# Tuning a helical minibinder against a Caenorhabditis SAM domain-containing protein

A tryptophan, set on a helix one turn from a phenylalanine, is the landmark of this binding site on a SAM domain-containing protein from Caenorhabditis. The binder is a 75-residue minibinder that faces the site with two helices.

Target sequence: MDQPQLHKPREPLKVGPRGGKVYTPPGKGMDIRKWNKEDVDMWMTCFLRPDMYPNTYLATTKQQIDGETLYWMVKEPQKDIHQVLQIPFLSYRVMMRNAAAVINKHTEVTFQKNWAKFRARRNRST

Starting binder: SPTEEEIDELRRSIEESEEELALLAEQYDEAVRRAERLIAEGSEDAEEALRQIQLLKERYKTTKIILALDEEAAQ

Modelled complex:
Amino acid sequence: MDQPQLHKPREPLKVGPRGGKVYTPPGKGMDIRKWNKEDVDMWMTCFLRPDMYPNTYLATTKQQIDGETLYWMVKEPQKDIHQVLQIPFLSYRVMMRNAAAVINKHTEVTFQKNWAKFRARRNRST
Amino acid sequence: SPTEEEIDELRRSIEESEEELALLAEQYDEAVRRAERLIAEGSEDAEEALRQIQLLKERYKTTKIILALDEEAAQ
Repeated sequence: MDQPQLHKPREPLKVGPRGGKVYTPPGKGMDIRKWNKEDVDMWMTCFLRPDMYPNTYLATTKQQIDGETLYWMVKEPQKDIHQVLQIPFLSYRVMMRNAAAVINKHTEVTFQKNWAKFRARRNRST
Repeated sequence: SPTEEEIDELRRSIEESEEELALLAEQYDEAVRRAERLIAEGSEDAEEALRQIQLLKERYKTTKIILALDEEAAQ
């Protein structure tokens, strides 16, 4: 049985309150509900590097967290969820932080796109 | 225990989140005024304006979660 391979992580992107870049898995957009567990694992390498945090990374990937679970971690946060998921607190903190950034950016981009279409429709000449 | 660098990074993140909450509150008030105006006019655009309010509320809640996590880590 072949060992799983880790894809080279994307270069780190700046994340800020005003819509800076966010980390996404290779070939995936910002709708994290569409990420599978392999996407989440590769995404985590951007901020929880396996060469720097090998035991923490392995403990987290062992739980096979997919994008749907990650989304609900952010949308319905609970005090003890990291214990329920059996992941280290460090993993929980950075995953929540970075997932919230992706969700906020996706919401912001969607908003701007939809609002631009709305303004263009109202301003159209007859 | 967190290092001095980690604490400084958390403090920066806390400040950024507090600034974002203030900005989102301003945007919310403006979005509410816009929605009220469009509703009074009977505009078709009122539904989109209400969706903007809902998305701002969602961003506010998510930013508060980030802030709470960072504050806990900075203890």

None of these binders has been made or assayed, so all structures and binding effects are computed. Each trial mutates the incumbent, the best design so far, and is compared with it. Mutations are always in the binder, and they carry forward only when the variant becomes the incumbent.

## The central helical face and the far end of the site

Trial 1. With Ser13 to Pro and Ile66 to Phe, the predicted association with the target deteriorates sharply. In the starting design, Ser13 hydrogen-bonds to target Arg97, and Ile66 rests on target Arg97 and Ala100. The variant cannot be placed reliably on the target. Proline may distort helix 1 and phenylalanine may crowd the interface, but their effects cannot be separated.

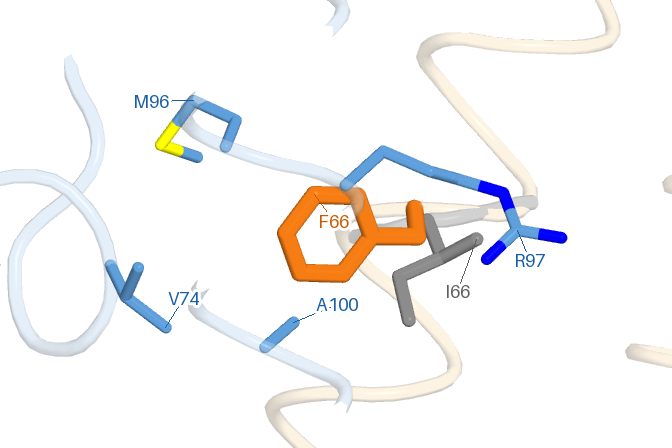
Ile66 to Phe, overlaid on the earlier design's pose near target Val74, Met96, Arg97 and Ala100, with the old side chain gray, the new one orange and target residues blue. The close-ups each come from a single predicted structure, whose polar contacts are dashed; only those that persist from model to model count as bonds in the text.

Trial 2. The change is Asp45 to Asn, and the computed verdict is destabilizing for binding. Asp45 lies against target Phe118 and forms salt bridges with target Arg121 and Arg122, whereas the variant has no dependable pose. Asparagine is similar in shape but neutral, which suggests that the charge matters here.

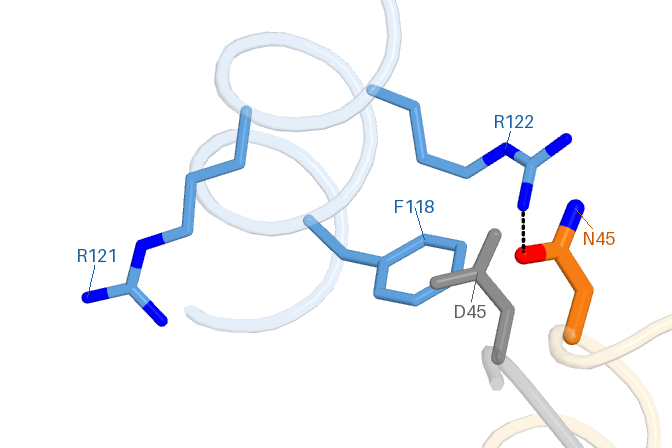
Asp45 to Asn, with target Phe118, Arg121 and Arg122.

Trial 3. After Leu69 to Gln, the binder is predicted to bind much tighter. Leu69 touches target Met96, while the glutamine meets target Pro77 and Arg93 and the whole binder shifts. On helix 1, Glu6 reaches target Leu90, Glu15 pairs with target Arg18, and Glu16 pairs with target Arg97. In exchange, binder Asp45 leaves target Phe118 and Arg121, and binder Gln52 leaves target Trp115. The gain may owe as much to the new pose as to the glutamine's own contacts. This variant becomes the incumbent.

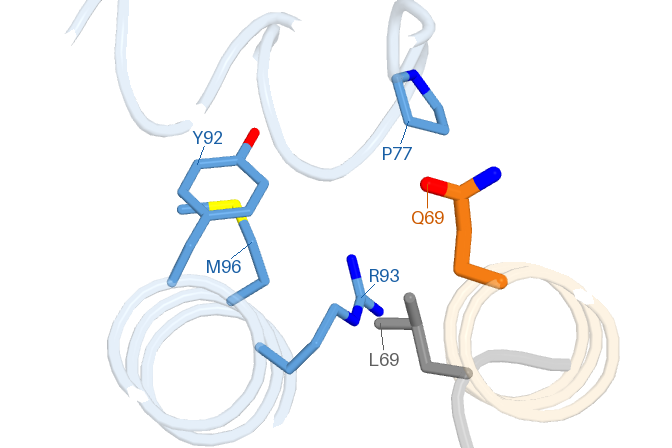
Leu69 to Gln, with target Pro77, Tyr92, Arg93 and Met96.

## The target loop at Arg18

Trial 4. With Glu16 to Met and Leu55 to Arg, the modelled association weakens greatly. Glu16 sits against target Arg18 and forms a salt bridge with target Arg97, while Leu55 covers target Thr107 and Phe111. No trustworthy pose emerges for the variant. Removing an acid between arginines could be costly, as could putting a charge on a packing surface.

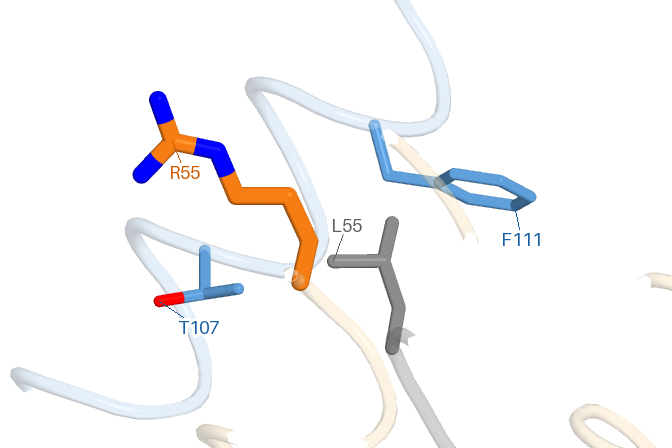
Leu55 to Arg, with target Thr107 and Phe111.

Trial 5. The mutation is Glu19 to Gln, and the prediction is strongly destabilizing for binding. The salt bridge from Glu19 to target Arg18 disappears, and glutamine finds no lasting partner. Binder Glu15 and Glu16 also lose contacts with that arginine, and binder Glu44 leaves target Arg122. In this incumbent, the damage may come from that wider loosening more than from the salt bridge alone.

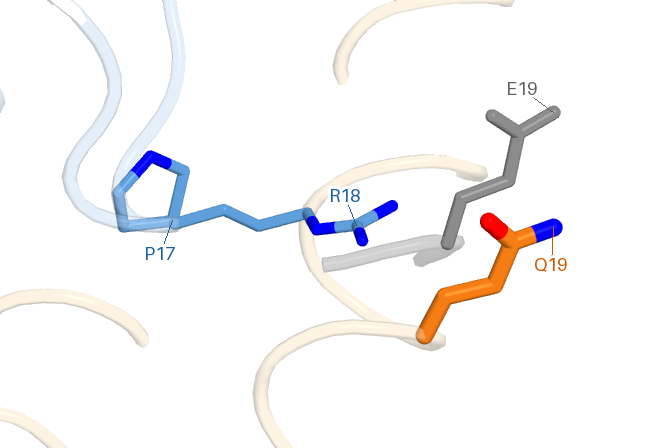
Glu19 to Gln, with target Pro17 and Arg18.

Trial 6. After Arg12 to Glu and Glu19 to Ser, the binder is expected to bind more loosely. Arg12 only grazes target Arg18, while Glu19 pairs with it. Neither replacement holds a contact, and the bridge from binder Glu15 to the same arginine breaks too. An acid at position 12 apparently does not make up for these losses.

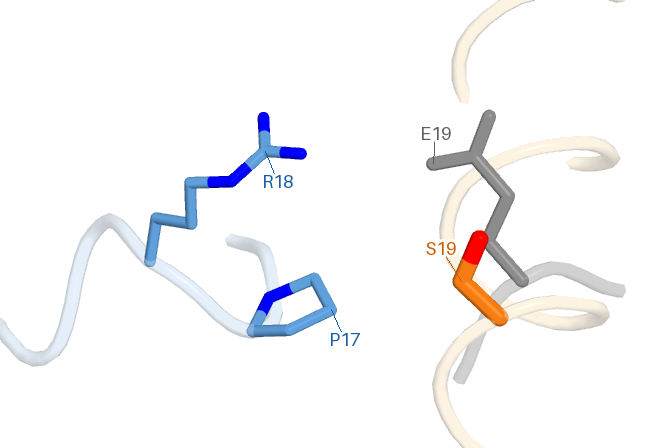
Glu19 to Ser, with target Pro17 and Arg18.

## The target's aromatic patch

Trial 7. With Asp45 to Glu and Glu58 to Lys, the predicted association deteriorates severely. Asp45 touches target Trp115 and pairs with target Arg122. The longer glutamate lies on target Trp115 and Phe118 without that salt bridge. Position 58 stays at the fringe of target Lys75 and Asn104, but now brings a positive charge toward the lysine. Either the lost bridge or repulsion could outweigh a new contact between binder Leu10 and target Phe89.

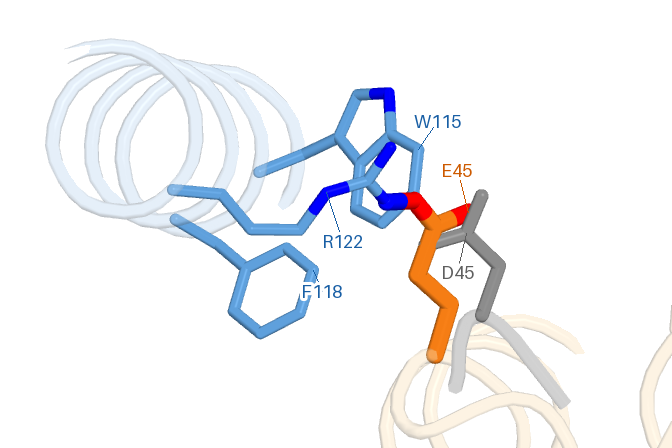
Asp45 to Glu, with target Trp115, Phe118 and Arg122.

Trial 8. The changes are Arg51 to Glu and Leu55 to Met, and the computed verdict is strongly stabilizing for binding. Arg51 hardly reaches target Phe111, whereas the glutamate lies against Phe111 and Trp115, presumably through its nonpolar stem. Methionine keeps leucine's contacts with target Thr107 and Phe111 and adds Glu108.

Nearby, binder Glu58 gains a salt bridge to target Lys75 and contact with target Thr107, and binder Arg59 gains a backbone hydrogen bond with target Asn104, although binder Asp45 leaves target Trp115. Helix 2 appears better seated, but neither mutation can be credited alone. Both enter the incumbent.

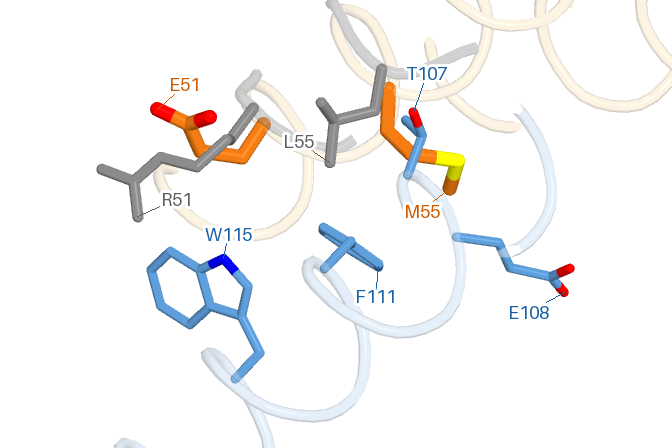
Leu55 to Met and Arg51 to Glu, with target Thr107, Glu108, Phe111 and Trp115.

## The target helix from Leu90 to Phe111

Trial 9. After Ser13 to Phe and Ser17 to Asp, the binder is predicted to bind tighter. Ser13 contacts only target Arg97. Phenylalanine spreads across target Leu90, Val94 and Arg97, with a backbone hydrogen bond to the arginine. Ser17 has no regular partner, but aspartate forms a salt bridge with that same arginine, and binder Leu10 also gains contact with target Leu90. Covering nonpolar surface while pairing the neighbouring charge plausibly explains the joint gain. Both mutations carry forward.

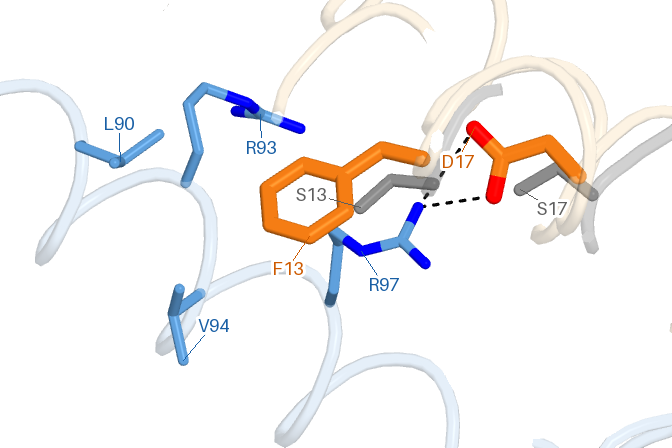
Ser13 to Phe and Ser17 to Asp, with target Leu90, Arg93, Val94 and Arg97.

Trial 10. With Glu9 to Asn and Met55 to Trp, the modelled association becomes much weaker. Position 9 still touches target Leu90, and position 55 still touches target Thr107, Glu108 and Phe111. However, binder Glu58 and Arg59 come away from target Thr107, and Arg59 loses its backbone hydrogen bond with target Asn104. The bulky indole may prop the helices apart, though a cost from Asn9 cannot be excluded.

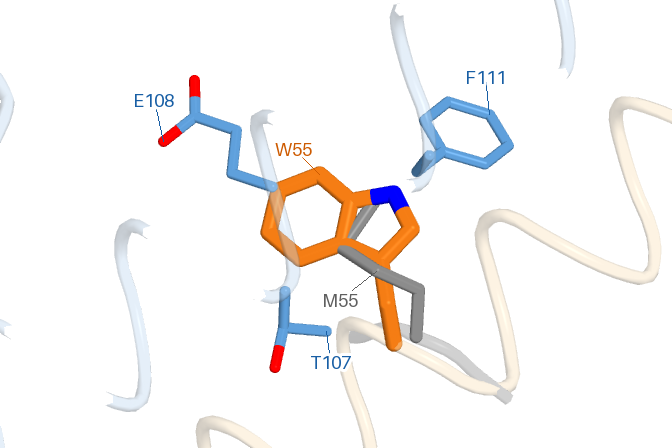
Met55 to Trp, with target Thr107, Glu108 and Phe111.

Trial 11. The mutations are Met55 to Gln and Glu72 to Gln, and the prediction is neutral for binding. Gln55 keeps contact with target Phe111 but gives up Thr107 and Glu108. Position 72 loses a marginal contact with target Lys79. A flexible, uncharged side chain of about methionine's size seems acceptable at 55. The incumbent stays.

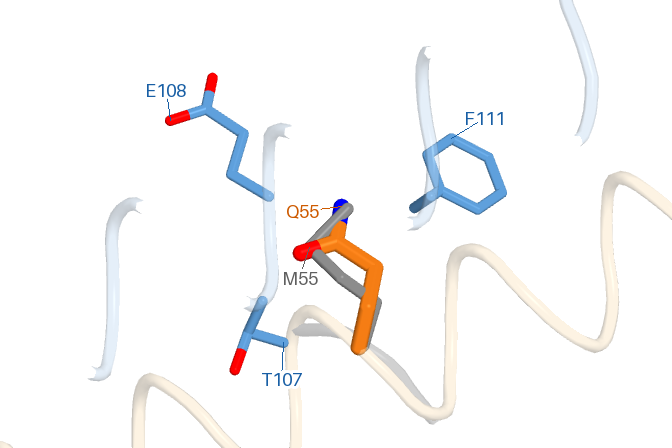
Met55 to Gln, with target Thr107, Glu108 and Phe111.

## The acidic edge of binder helix 1

Trial 12. After Glu15 to Phe and Glu72 to Pro, the binder is expected to bind more loosely. The salt bridge from Glu15 to target Arg18 gives way to a glancing contact, and position 72 no longer brushes target Lys79. Binder Leu10, Arg59 and Ile66 also lose interactions with target Leu90, Glu108 and Arg97, respectively. Proline may disturb the end of helix 2, but this pair does not isolate it.

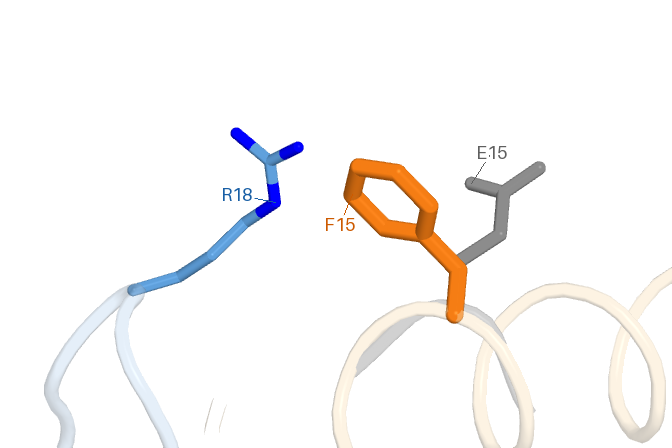
Glu15 to Phe, with target Arg18.

Trial 13. With Glu19 to Met, the predicted association holds. Methionine stays against target Pro17 but cannot form the salt bridge with target Arg18, and the bridge from binder Arg59 to target Glu108 also goes. Charge at 19 is therefore not always required. Nonpolar contact with the proline may compensate in a way that glutamine and serine do not, or this later incumbent may depend less on the loop.

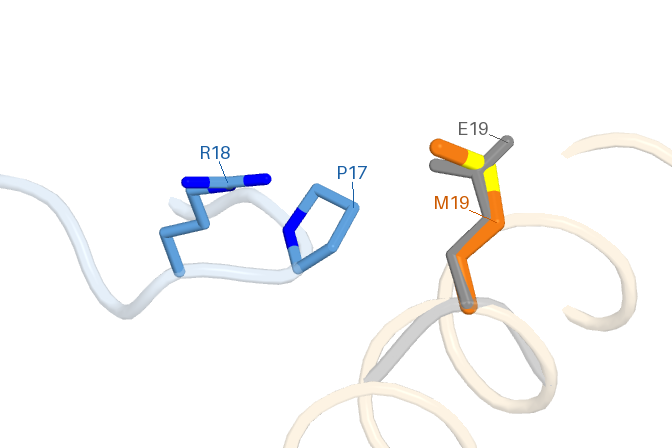
Glu19 to Met, with target Pro17 and Arg18.

Trial 14. The changes are Glu15 to Arg and Glu36 to Lys, and the computed effect on binding is neutral. Position 15 loses its salt bridge to target Arg18, position 36 has no persistent contact in either form, and binder Arg59 again loses its bridge to target Glu108. These bridges look dispensable, which points toward the proline or the phenylalanine itself as the problem in trial 12.

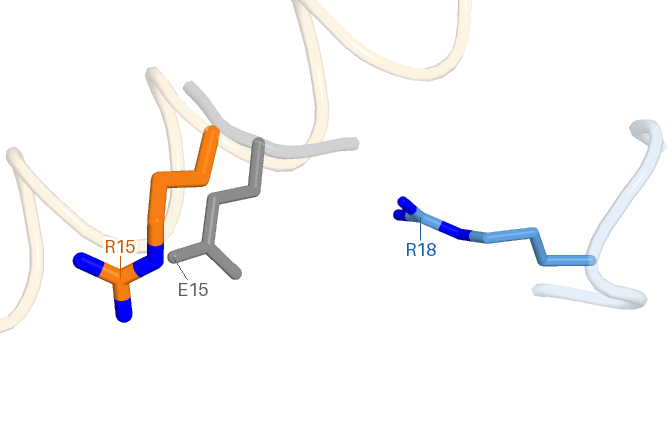
Glu15 to Arg, with target Arg18.

## The packing faces of the binder helices

Trial 15. After Leu10 to Glu and Thr62 to Ala, the binder is predicted to bind far more loosely. Leu10 rests on target Leu90 and Arg93, while Thr62 hydrogen-bonds to target Lys75 and fits against target Ala100 and Asn104. The variant's placement is too uncertain to show new contacts. Glutamate puts a charge beside the target leucine, and alanine removes both a hydroxyl and some bulk, so either could be responsible.

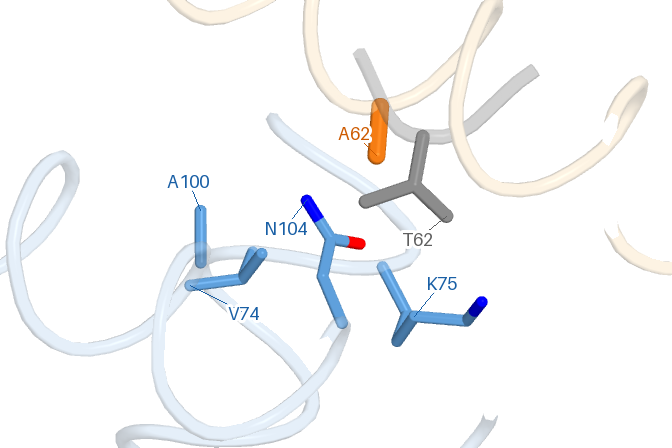
Thr62 to Ala, with target Val74, Lys75, Ala100 and Asn104.

Trial 16. With Leu10 to Phe and Gln52 to Arg, the modelled association stays about level. Phe10 keeps target Leu90 and Arg93 and adds Phe89, while position 52 remains on target Phe111. Binder Ala73 gains contact with target Arg93, but binder Phe13 loses its backbone hydrogen bond with target Arg97. There seems to be room for a ring at 10, without a net benefit in this pair.

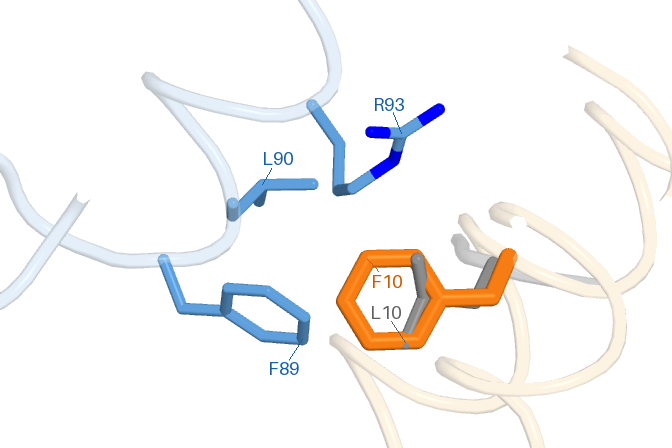
Leu10 to Phe, with target Phe89, Leu90 and Arg93.

Trial 17. The mutations are Phe13 to Glu and Asp17 to Trp, and the predicted verdict is neutral for binding. Position 13 gives up target Leu90 and Val94 and forms a salt bridge with target Arg97. Position 17 trades its own salt bridge for packing against target Arg97 and Ala100. Binder Glu6 replaces Glu9 and Leu10 on target Leu90, and binder Glu16 loses its bridge to Arg97. The ring and the acid have in effect changed places, suggesting that this arginine accepts either arrangement.

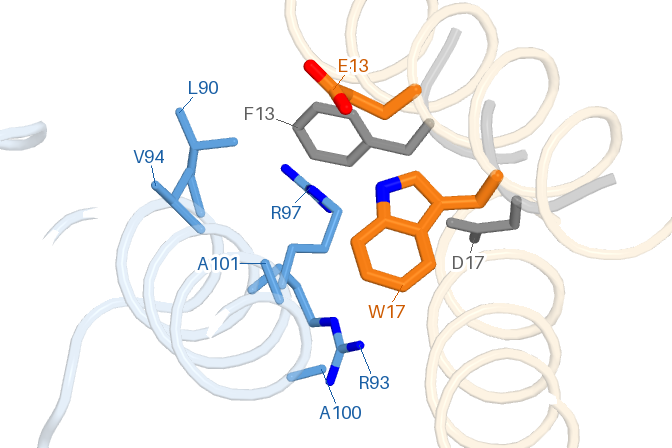
Phe13 to Glu and Asp17 to Trp, with target Leu90, Arg93, Val94, Arg97, Ala100 and Ala101.

Trial 18. After Ile65 to Phe, the binder is expected to bind less tightly. Both side chains lie against target Lys75 and Pro77, and binder Gln69 even gains a hydrogen bond to target Arg93. The contacts do not explain the loss.

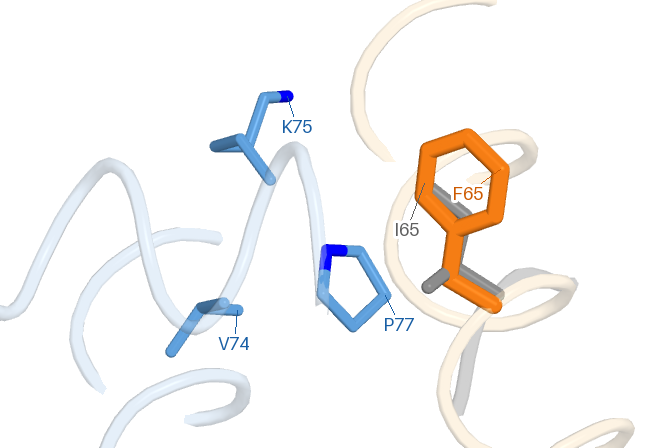
Ile65 to Phe, with target Val74, Lys75 and Pro77.

Trial 19. With Glu9 to Ile and Glu48 to Gln, the predicted association is essentially unchanged. Position 9 stays on target Leu90, and position 48 stays on target Phe111 and Trp115. Both glutamates appear to serve as packing surfaces, with little need for their charge.

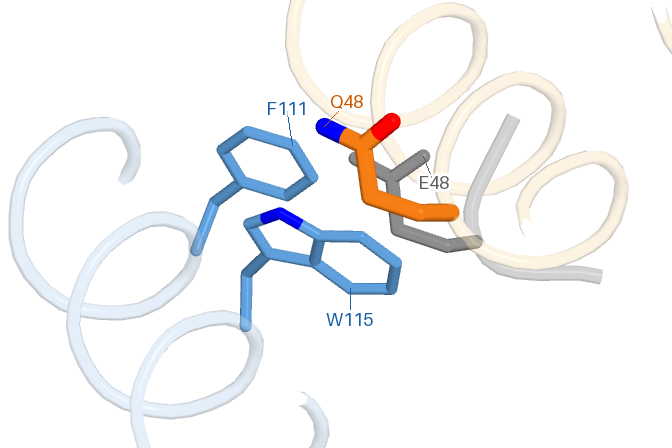
Glu48 to Gln, with target Phe111 and Trp115.

## The whole interface

The best design overall is the incumbent from trial 9, which is predicted to bind far better than the starting binder. It carries Ser13 to Phe, Ser17 to Asp, Arg51 to Glu, Leu55 to Met and Leu69 to Gln.

Final binder: SPTEEEIDELRRFIEEDEEELALLAEQYDEAVRRAERLIAEGSEDAEEALEQIQMLKERYKTTKIILAQDEEAAQ

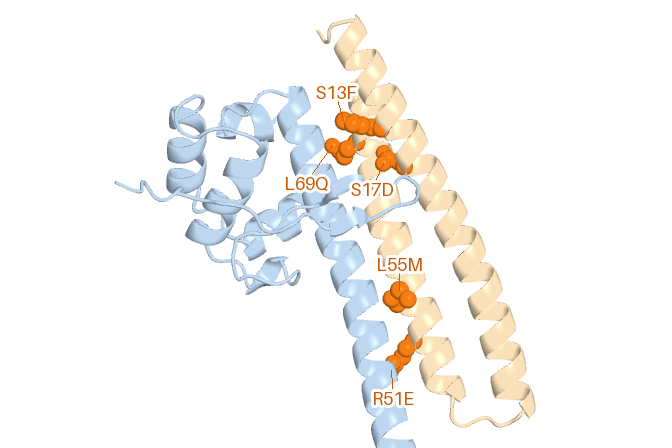
The final complex, with the target pale blue, the binder pale orange and the side chains that differ from the start as orange spheres.

On binder helix 1, the predictions favor an aromatic ring and an acid at positions 13 and 17, in either order, around target Arg97. A hydrophobic side chain at binder 10 suits target Leu90. Binder glutamates 15, 16 and 19 face target Arg18, although the final design tolerates losing the charge at either 15 or 19.

On helix 2, the predictions favor glutamine over leucine at 69 and isoleucine over phenylalanine at 65, both beside target Pro77. Over target Phe111, they favor a medium-sized, flexible, uncharged residue at 55 together with glutamate at 51. They also support keeping Asp45 opposite target Arg122 and, on the weaker evidence of paired mutations, Glu58 and Thr62 by target Lys75 and Ile66 against target Ala100.

The single mutations to avoid in these models are asparagine at 45, glutamine at 19 and phenylalanine at 65. Proline within either helix, arginine or tryptophan at 55, lysine at 58 and glutamate at 10 are also suspect, though each is tried only alongside another mutation.